# Fitting a nanobody to a bacterial bAvd-like protein

How does a binder grip a mostly helical surface where charged side chains, greasy patches and exposed backbone lie side by side? Burying a polar group costs it its water, so both shape and chemistry matter. Here the target is a bacterial bAvd-like domain-containing protein, and the binder is a nanobody.

Target: MCAKVYPHQNFYAKSKQTAHDTPLFRATYKLYLAWYRHCQIIPKKDRFAIGQKTENLLLEIMTLVVAAYHTKDASRKREILFQINLKSESVKILFRLAKDVRAIEQQHYIDYESRLQEIGKMIGGWIRQTQSSSIG

Starting nanobody: EVQLVESGGGLVQPGRSLTLSCAASGFTFDDYVMGWYRQAPGKQRELVAAIVSSWDYYADSVKGRFTISRDNAKNSIYLQMNSLRPEDTALYYCARADPGSYFDDAGYWGQGTQVTVSS

Predicted complex (target, then binder):
Amino acid sequence: MCAKVYPHQNFYAKSKQTAHDTPLFRATYKLYLAWYRHCQIIPKKDRFAIGQKTENLLLEIMTLVVAAYHTKDASRKREILFQINLKSESVKILFRLAKDVRAIEQQHYIDYESRLQEIGKMIGGWIRQTQSSSIG
Amino acid sequence: EVQLVESGGGLVQPGRSLTLSCAASGFTFDDYVMGWYRQAPGKQRELVAAIVSSWDYYADSVKGRFTISRDNAKNSIYLQMNSLRPEDTALYYCARADPGSYFDDAGYWGQGTQVTVSS
């Protein structure tokens, strides 16, 4: 067997994997931390409607990602992933509202939207994976 | 003990600039929300700017004119005030929120530094 030199590029296949190691979990976790810290400086009036709701949705997404990771049945896993997708769309609405009411600045909104786009790609990819494996 | 020491206040003409500094001690600087409040005579204290990690917030009255920044190595925050107006005249306080609190509930304050903008 000829190991190619990217060598070093073969690490990916050897990594131990847990729910916390998935890109979707890590991206959601980092987004939660960013929002949690940002809310410490957002005015009180916006925190109770937009801030706290967004925080709670991100926590729910993380919990559901862990549940999806540990679910073997493809149909049940897809159902969980659809819930994650719906909650992700709700977070997108809340970030737009935070910008529109000036609780956050335009550059902050662009950053959050970019992170949600990446999360959305991961959710979609995972959903497609469960559809392919159901035959298998 | 927590200590917050402001400096850089003074008398300046309208349109000029001034930089406030706040040296912090007695706590792990990076983990806390910090920022600036001001209080003009006869008015309530108001939030001017706050910073946590890489996020910043500004009161509408100072957006575009004031910039908050942080230097973790020097345990300090700064407020760059450009295009100063007479209504910016106030006692400016450095403040820190308690752990887990929001900046509008800041529990630690400096003694303040006076900024006076007049011709």
């Amino acid at each position: 067997m000829c190991a190619k030199v990217y060598p070093h590029q073969n690490f990916y296949a050897k990594s131990k994997q847990t729910a916390h190691d998935t890109p979707l979990f890590r991206a959601t976790y980092k987004l939660y931390l960013a929002w949690y810290r940002h809310c410490q400086i957002i005015p009180k009036k916006d925190r109770f409607a937009i801030g706290q709701k967004t925080e709670n949705l991100l926590l729910e997404i993380m919990t559901l990602v862990v549940a999806a990771y540990h679910t073997k049945d493809a149909s049940r896993k897809r159902e969980i992933l659809f819930q994650i997708n719906l909650k992700s769309e709700s977070v997108k609405i809340l970030f737009r509202l935070a910008k529109d009411v000036r609780a956050i600045e335009q550059q902050h909104y662009i950053d959050y939207e970019s992170r949600l786009q990446e999360i959305g790609k991961m959710i979609g990819g995972w959903i497609r994976q469960t559809q392919s494996s159901s035959i298998g | 003990e927590v200590q917050l020491v402001e400096s850089g206040g003074g008398l300046v003409q309208p349109g000029r600039s001034l930089t406030l500094s706040c040296a912090a001690s007695g706590f792990t600087f990076d983990d806390y929300v910090m920022g600036w409040y001001r209080q003009a005579p006869g008015k309530q204290r108001e939030l001017v700017a706050a910073i946590v990690s890489s996020w910043d917030y500004y009161a509408d009255s100072v957006k575009g004119r004031f910039t908050i920044s942080r230097d973790n190595a020097k345990n300090s925050i700064y407020l760059q005030m450009n295009s100063l107006r007479p209504e910016d005249t106030a006692l400016y306080y450095c403040a820190r929120a308690d752990p887990g609190s929001y900046f509008d509930d800041a529990g630690y304050w400096g003694q303040g530094t006076q900024v006076t903008v007049s011709s």

Every structure and outcome here reflects a computed view of the interface, not a laboratory measurement. Numbering is sequential along each chain, rather than by an antibody scheme. Each step modifies the working design, the best so far, and all substitutions are in the binder's recognition loops (CDRs).

## Step 1: Val52Trp and Asp104Thr

Problem: In CDR2, Val52 rests against target Arg37 and Ile41. In CDR3, Asp104 bonds to target Arg47 and the Lys44 backbone. Would Val52Trp with Asp104Thr likely compromise the binder's hold?

Solution: Yes, the predicted hold weakens, and no reliable pose emerges. Crowding or lost charge pairing could be responsible. Neither substitution is kept.

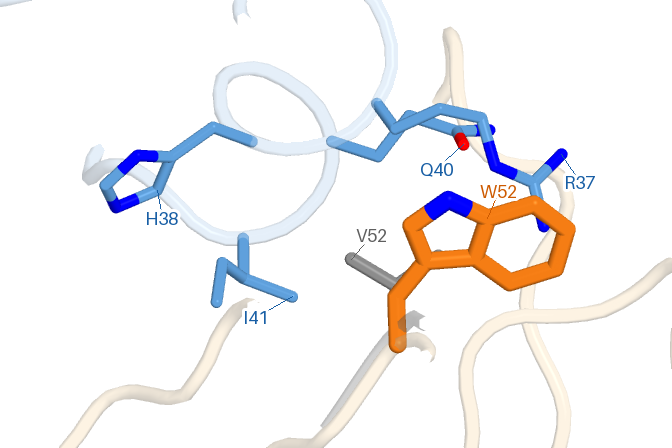
Val52Trp laid onto the earlier pose, with the old side chain gray, the new one orange, and target Arg37, His38, Gln40 and Ile41 blue. Only one of the repeated predictions is pictured each time, with dashes for its possible hydrogen bonds; only those that persist from model to model count as bonds in the text.

## Step 2: Tyr57Arg

Problem: Tyr57 in CDR2 lies against target Ile41 and Pro43. Could you tell me whether Tyr57Arg improves predicted affinity?

Solution: Yes, predicted affinity improves, and Arg57 is kept. It retains both contacts, reaches target Ile42 and hydrogen-bonds to the Ile41 backbone, although binder Asp104 loses its backbone bond. A long side chain tipped with hydrogen-bond donors seems to suit this spot.

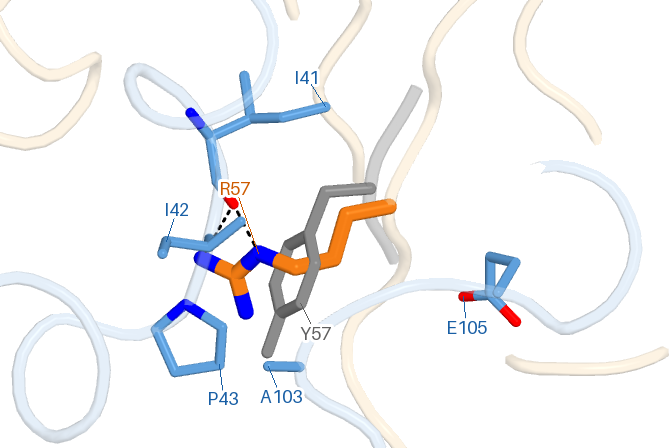
Tyr57Arg beside target Ile41, Ile42 and Pro43.

## Step 3: Arg57Phe

Problem: Arg57 lies along target Ile41 to Pro43. True or false: Arg57Phe weakens predicted binding.

Solution: True, modelled binding is far weaker, with no dependable pose. The ring cannot hydrogen-bond to the backbone, which may contribute. Arg57 stays.

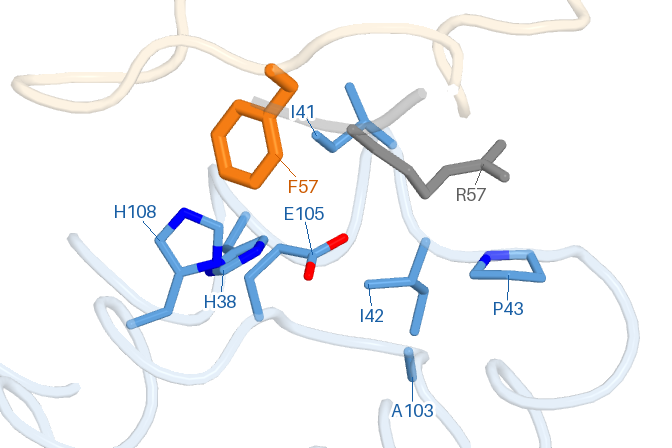
Arg57Phe beside target Ile41, Ile42 and Pro43.

## Step 4: Arg57Ile

Problem: Would Arg57Ile, placing a branched hydrophobe against that same stretch, likely compromise the hold?

Solution: Yes, the predicted loss is large, so Arg57 remains. No convincing pose forms. Isoleucine also lacks a side-chain donor, but tyrosine docks without the backbone bond, so that is probably only part of the explanation.

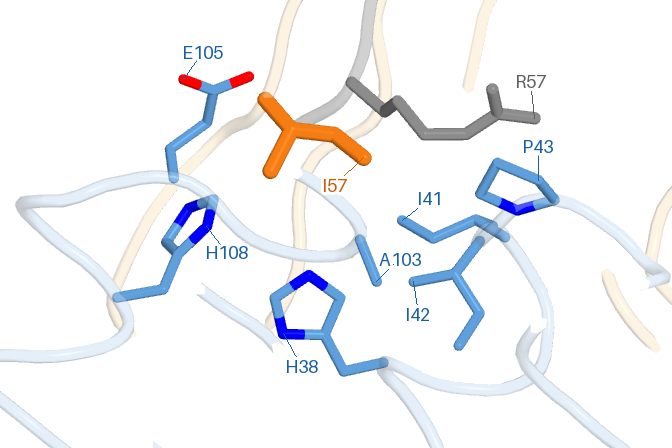
Arg57Ile beside target Ile41, Ile42 and Pro43.

## Step 5: Val52Phe

Problem: Val52 touches target Arg37 and Ile41. Can you say whether Val52Phe improves predicted affinity?

Solution: No, predicted affinity drops sharply, and the binder's placement becomes uncertain. The space is probably too tight for a ring. Val52 stays.

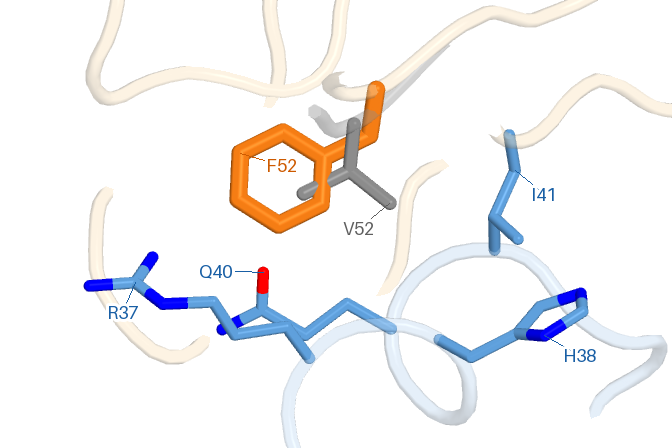
Val52Phe near target Arg37 and Ile41.

## Step 6: Tyr102Ser

Problem: Tyr102 in CDR3 covers target Cys39, Gln40 and Arg47. True or false: Tyr102Ser weakens modelled binding.

Solution: True, it is predicted to be much weaker, without a trustworthy pose. Serine is presumably too small to replace the ring's packing. Tyr102 stays.

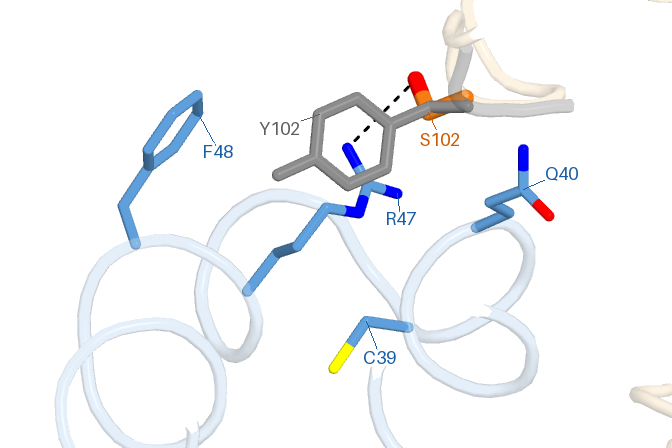
Tyr102Ser near target Cys39, Gln40 and Arg47.

## Step 7: Trp55Tyr

Problem: Trp55 in CDR2 sits against target Ala34, His38 and His108. Would Trp55Tyr likely loosen the hold?

Solution: Unlikely; the hold is predicted to tighten, and Tyr55 joins the working design. It touches the same residues, so the contacts do not explain the gain.

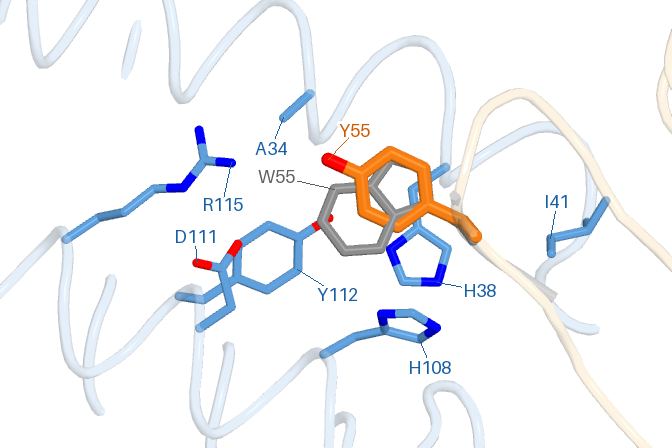
Trp55Tyr among target Ala34, His38, His108 and Tyr112.

## Step 8: Ser53Asp

Problem: Ser53 in CDR2 only grazes target Arg37. Could you tell me whether Ser53Asp improves computed affinity?

Solution: Yes, computed affinity rises, and Asp53 is kept. It forms a salt bridge with Arg37, the likely reason. Elsewhere, binder Asp104 regains the target's Lys44 backbone, and binder Asp105 pairs with target Arg47.

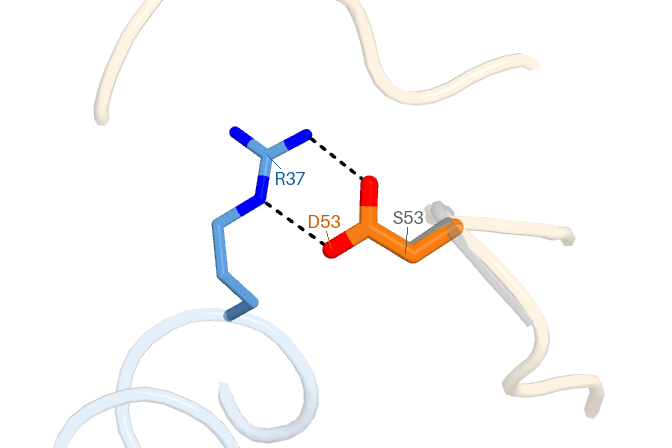
Ser53Asp beside target Arg37.

## Step 9: Tyr58Phe

Problem: Tyr58 in CDR2 leans on target Glu105 and bonds to it through its own backbone. True or false: Tyr58Phe weakens predicted binding.

Solution: False; predicted binding barely shifts. The packing goes but the backbone bond survives, suggesting that the hydroxyl adds little. The working design is unchanged.

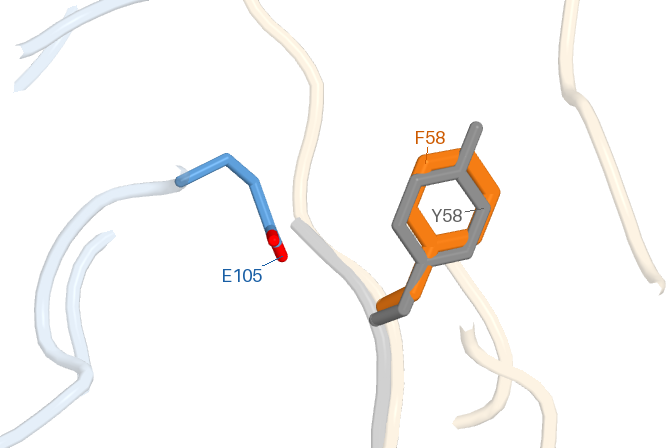
Tyr58Phe beside target Glu105.

## Step 10: Tyr55His

Problem: Tyr55 meets target Ala34, His38 and His108. Would Tyr55His likely compromise the hold?

Solution: Yes, the modelled hold loosens, so Tyr55 stays. Histidine hydrogen-bonds to the Ala34 backbone but packs only against His38. Its smaller, more polar ring probably covers this patch less well.

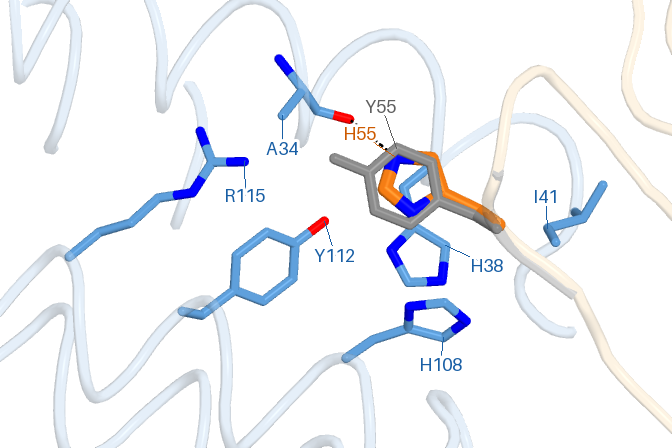
Tyr55His among target Ala34, His38 and His108.

## Step 11: Asp56Tyr and Tyr58Arg

Problem: Asp56 in CDR2 hydrogen-bonds to target Gln107 and His108, while Tyr58 contacts target Glu105. Do Asp56Tyr and Tyr58Arg together improve predicted affinity?

Solution: Yes, predicted affinity improves, and both carry forward. Tyr56 packs against all three target residues, still bonding to Gln107 and, through its backbone, His108. Arg58 keeps its backbone bond and gains a salt bridge to Glu105, as binder Lys63 loses its own. Either substitution could contribute.

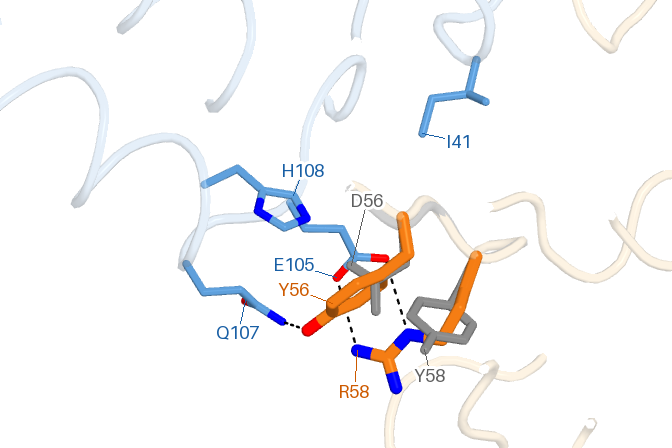
Asp56Tyr and Tyr58Arg near target Glu105, Gln107 and His108.

## Step 12: Val33Leu and Phe103Leu

Problem: Val33 in CDR1 touches target Gln40, and Phe103 in CDR3 bonds to it backbone to backbone. True or false: Val33Leu with Phe103Leu weakens modelled binding.

Solution: True, modelled binding weakens, and neither is kept. Leu33 additionally reaches target Ile41, but Leu103 only brushes Gln40, and binder Ser101, Asp104 and Asp105 lose polar contacts. The pair may displace CDR3.

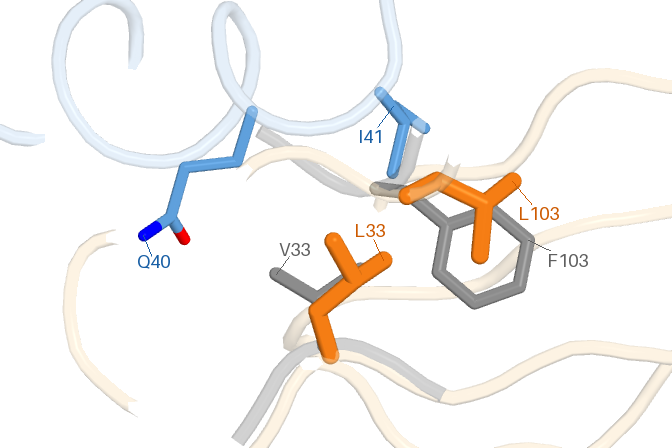
Val33Leu and Phe103Leu near target Gln40 and Ile41.

## Step 13: Arg57Lys and Tyr102Ser

Problem: Arg57 contacts target Ile41 and Pro43, and Tyr102 covers target Cys39, Gln40 and Arg47. Would Arg57Lys with Tyr102Ser likely loosen the hold?

Solution: Yes, a looser hold is predicted, and both are dropped. Lys57 touches target Pro43 and Ala103, bonding to the backbone of Arg102 instead of Ile41. Ser102 hydrogen-bonds to Arg47. These contacts apparently cannot repay those lost.

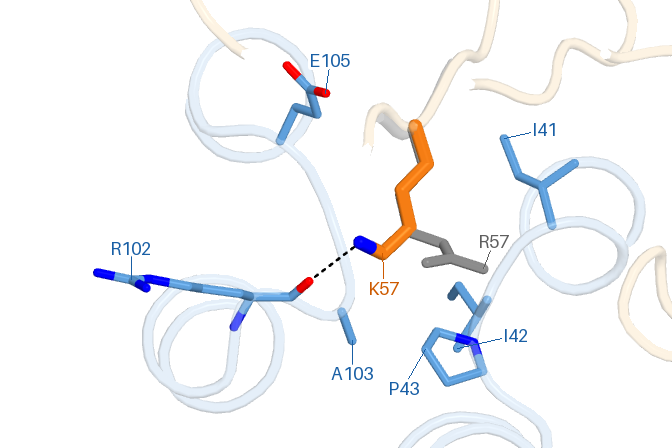
Arg57Lys near target Ile41, Pro43, Arg102 and Ala103.

## Step 14: Val52Tyr

Problem: Val52 still nestles against target Arg37 and Ile41. Can you say whether Val52Tyr improves computed affinity?

Solution: No, computed affinity drops, so Val52 remains. Tyrosine trades Ile41 for target Gln40, while binder Asp31 and Ser101 lose backbone hydrogen bonds and Tyr55 rearranges its contacts. Extra bulk plausibly shifts the interface.

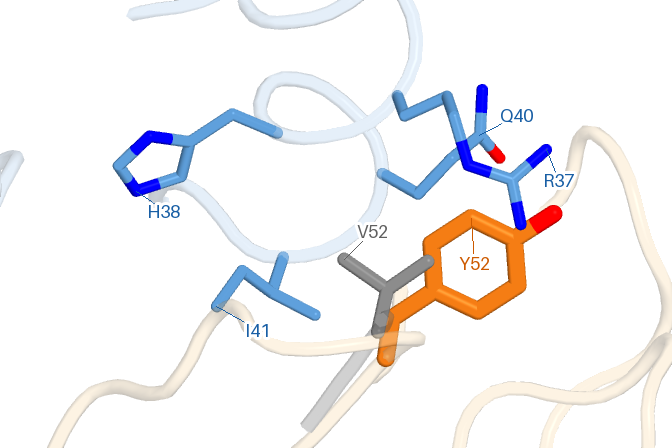
Val52Tyr near target Arg37, Gln40 and Ile41.

## Step 15: Asp105Asn

Problem: Asp105 in CDR3 forms a salt bridge with target Arg47. True or false: Asp105Asn weakens predicted binding.

Solution: False; predicted binding hardly moves. Asparagine makes no lasting contact, so the bridge appears dispensable. The working design keeps Asp105.

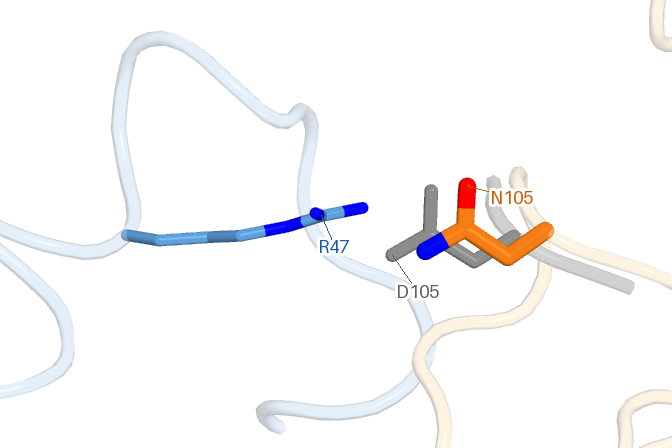
Asp105Asn near target Arg47.

## Step 16: Tyr56Asp

Problem: Tyr56 lies across target Glu105, Gln107 and His108. Would Tyr56Asp likely compromise the hold?

Solution: Yes, the predicted hold suffers, and Tyr56 stays. Aspartate hydrogen-bonds to Gln107 and His108, but gives up the packing and puts negative charge near Glu105. With Arg58 unchanged, this suggests that Tyr56 contributes in its own right.

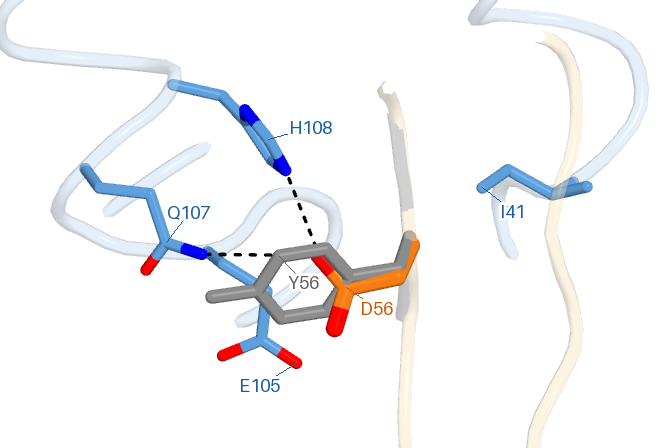
Tyr56Asp near target Glu105, Gln107 and His108.

## Step 17: Tyr56Ser and Arg57Tyr

Problem: Tyr56 covers that same patch, and Arg57 bonds to the target's Ile41 backbone. Do Tyr56Ser and Arg57Tyr together improve predicted affinity?

Solution: No, predicted affinity falls, and neither is kept. Ser56 retains only its backbone bond to target His108, and Tyr57 touches target Ile41 and Pro43 without hydrogen bonding. Both losses may matter.

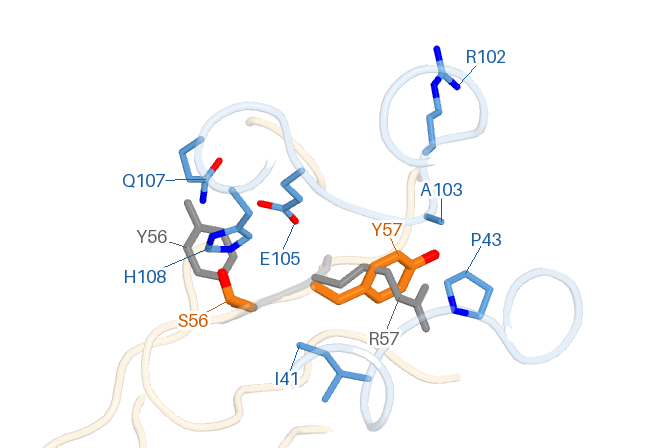
Tyr56Ser and Arg57Tyr near target Ile41, Pro43, Glu105 and His108.

## What this target wants

The best design carries Ser53Asp, Trp55Tyr, Asp56Tyr, Tyr57Arg and Tyr58Arg. It ranks far above the start, with a confidently predicted interface.

Best design: EVQLVESGGGLVQPGRSLTLSCAASGFTFDDYVMGWYRQAPGKQRELVAAIVDSYYRRADSVKGRFTISRDNAKNSIYLQMNSLRPEDTALYYCARADPGSYFDDAGYWGQGTQVTVSS

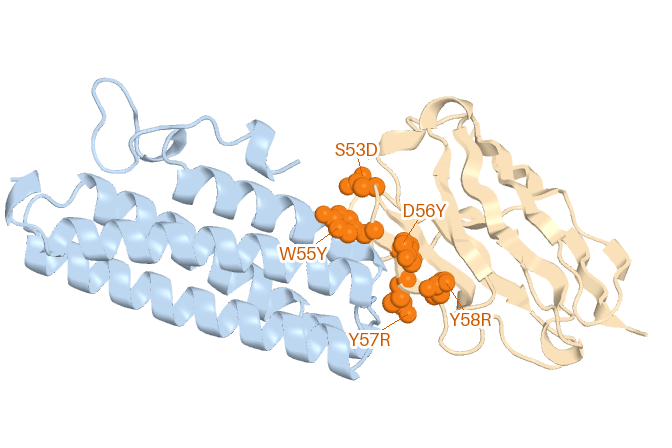
The whole complex, with the target pale blue, the binder pale orange and side chains that differ from the start as orange spheres.

The predictions favor an interface carried by CDR2 and supported by CDR3. In CDR2, they prefer a compact valine at 52, an acid at 53 facing target Arg37, and tyrosines at 55 and 56 around target His108. Arginine at 57 supplies both packing and a bond to the target's Ile41 backbone. Arginine at 58 complements target Glu105, though its separate benefit is untested.

In CDR3, they favor the ring of Tyr102 and intact backbone bonds to target Gln40, while the charge at binder position 105 seems optional. They argue against aromatic bulk at 52, histidine at 55, aspartate at 56, purely hydrophobic side chains at 57 and serine at 102.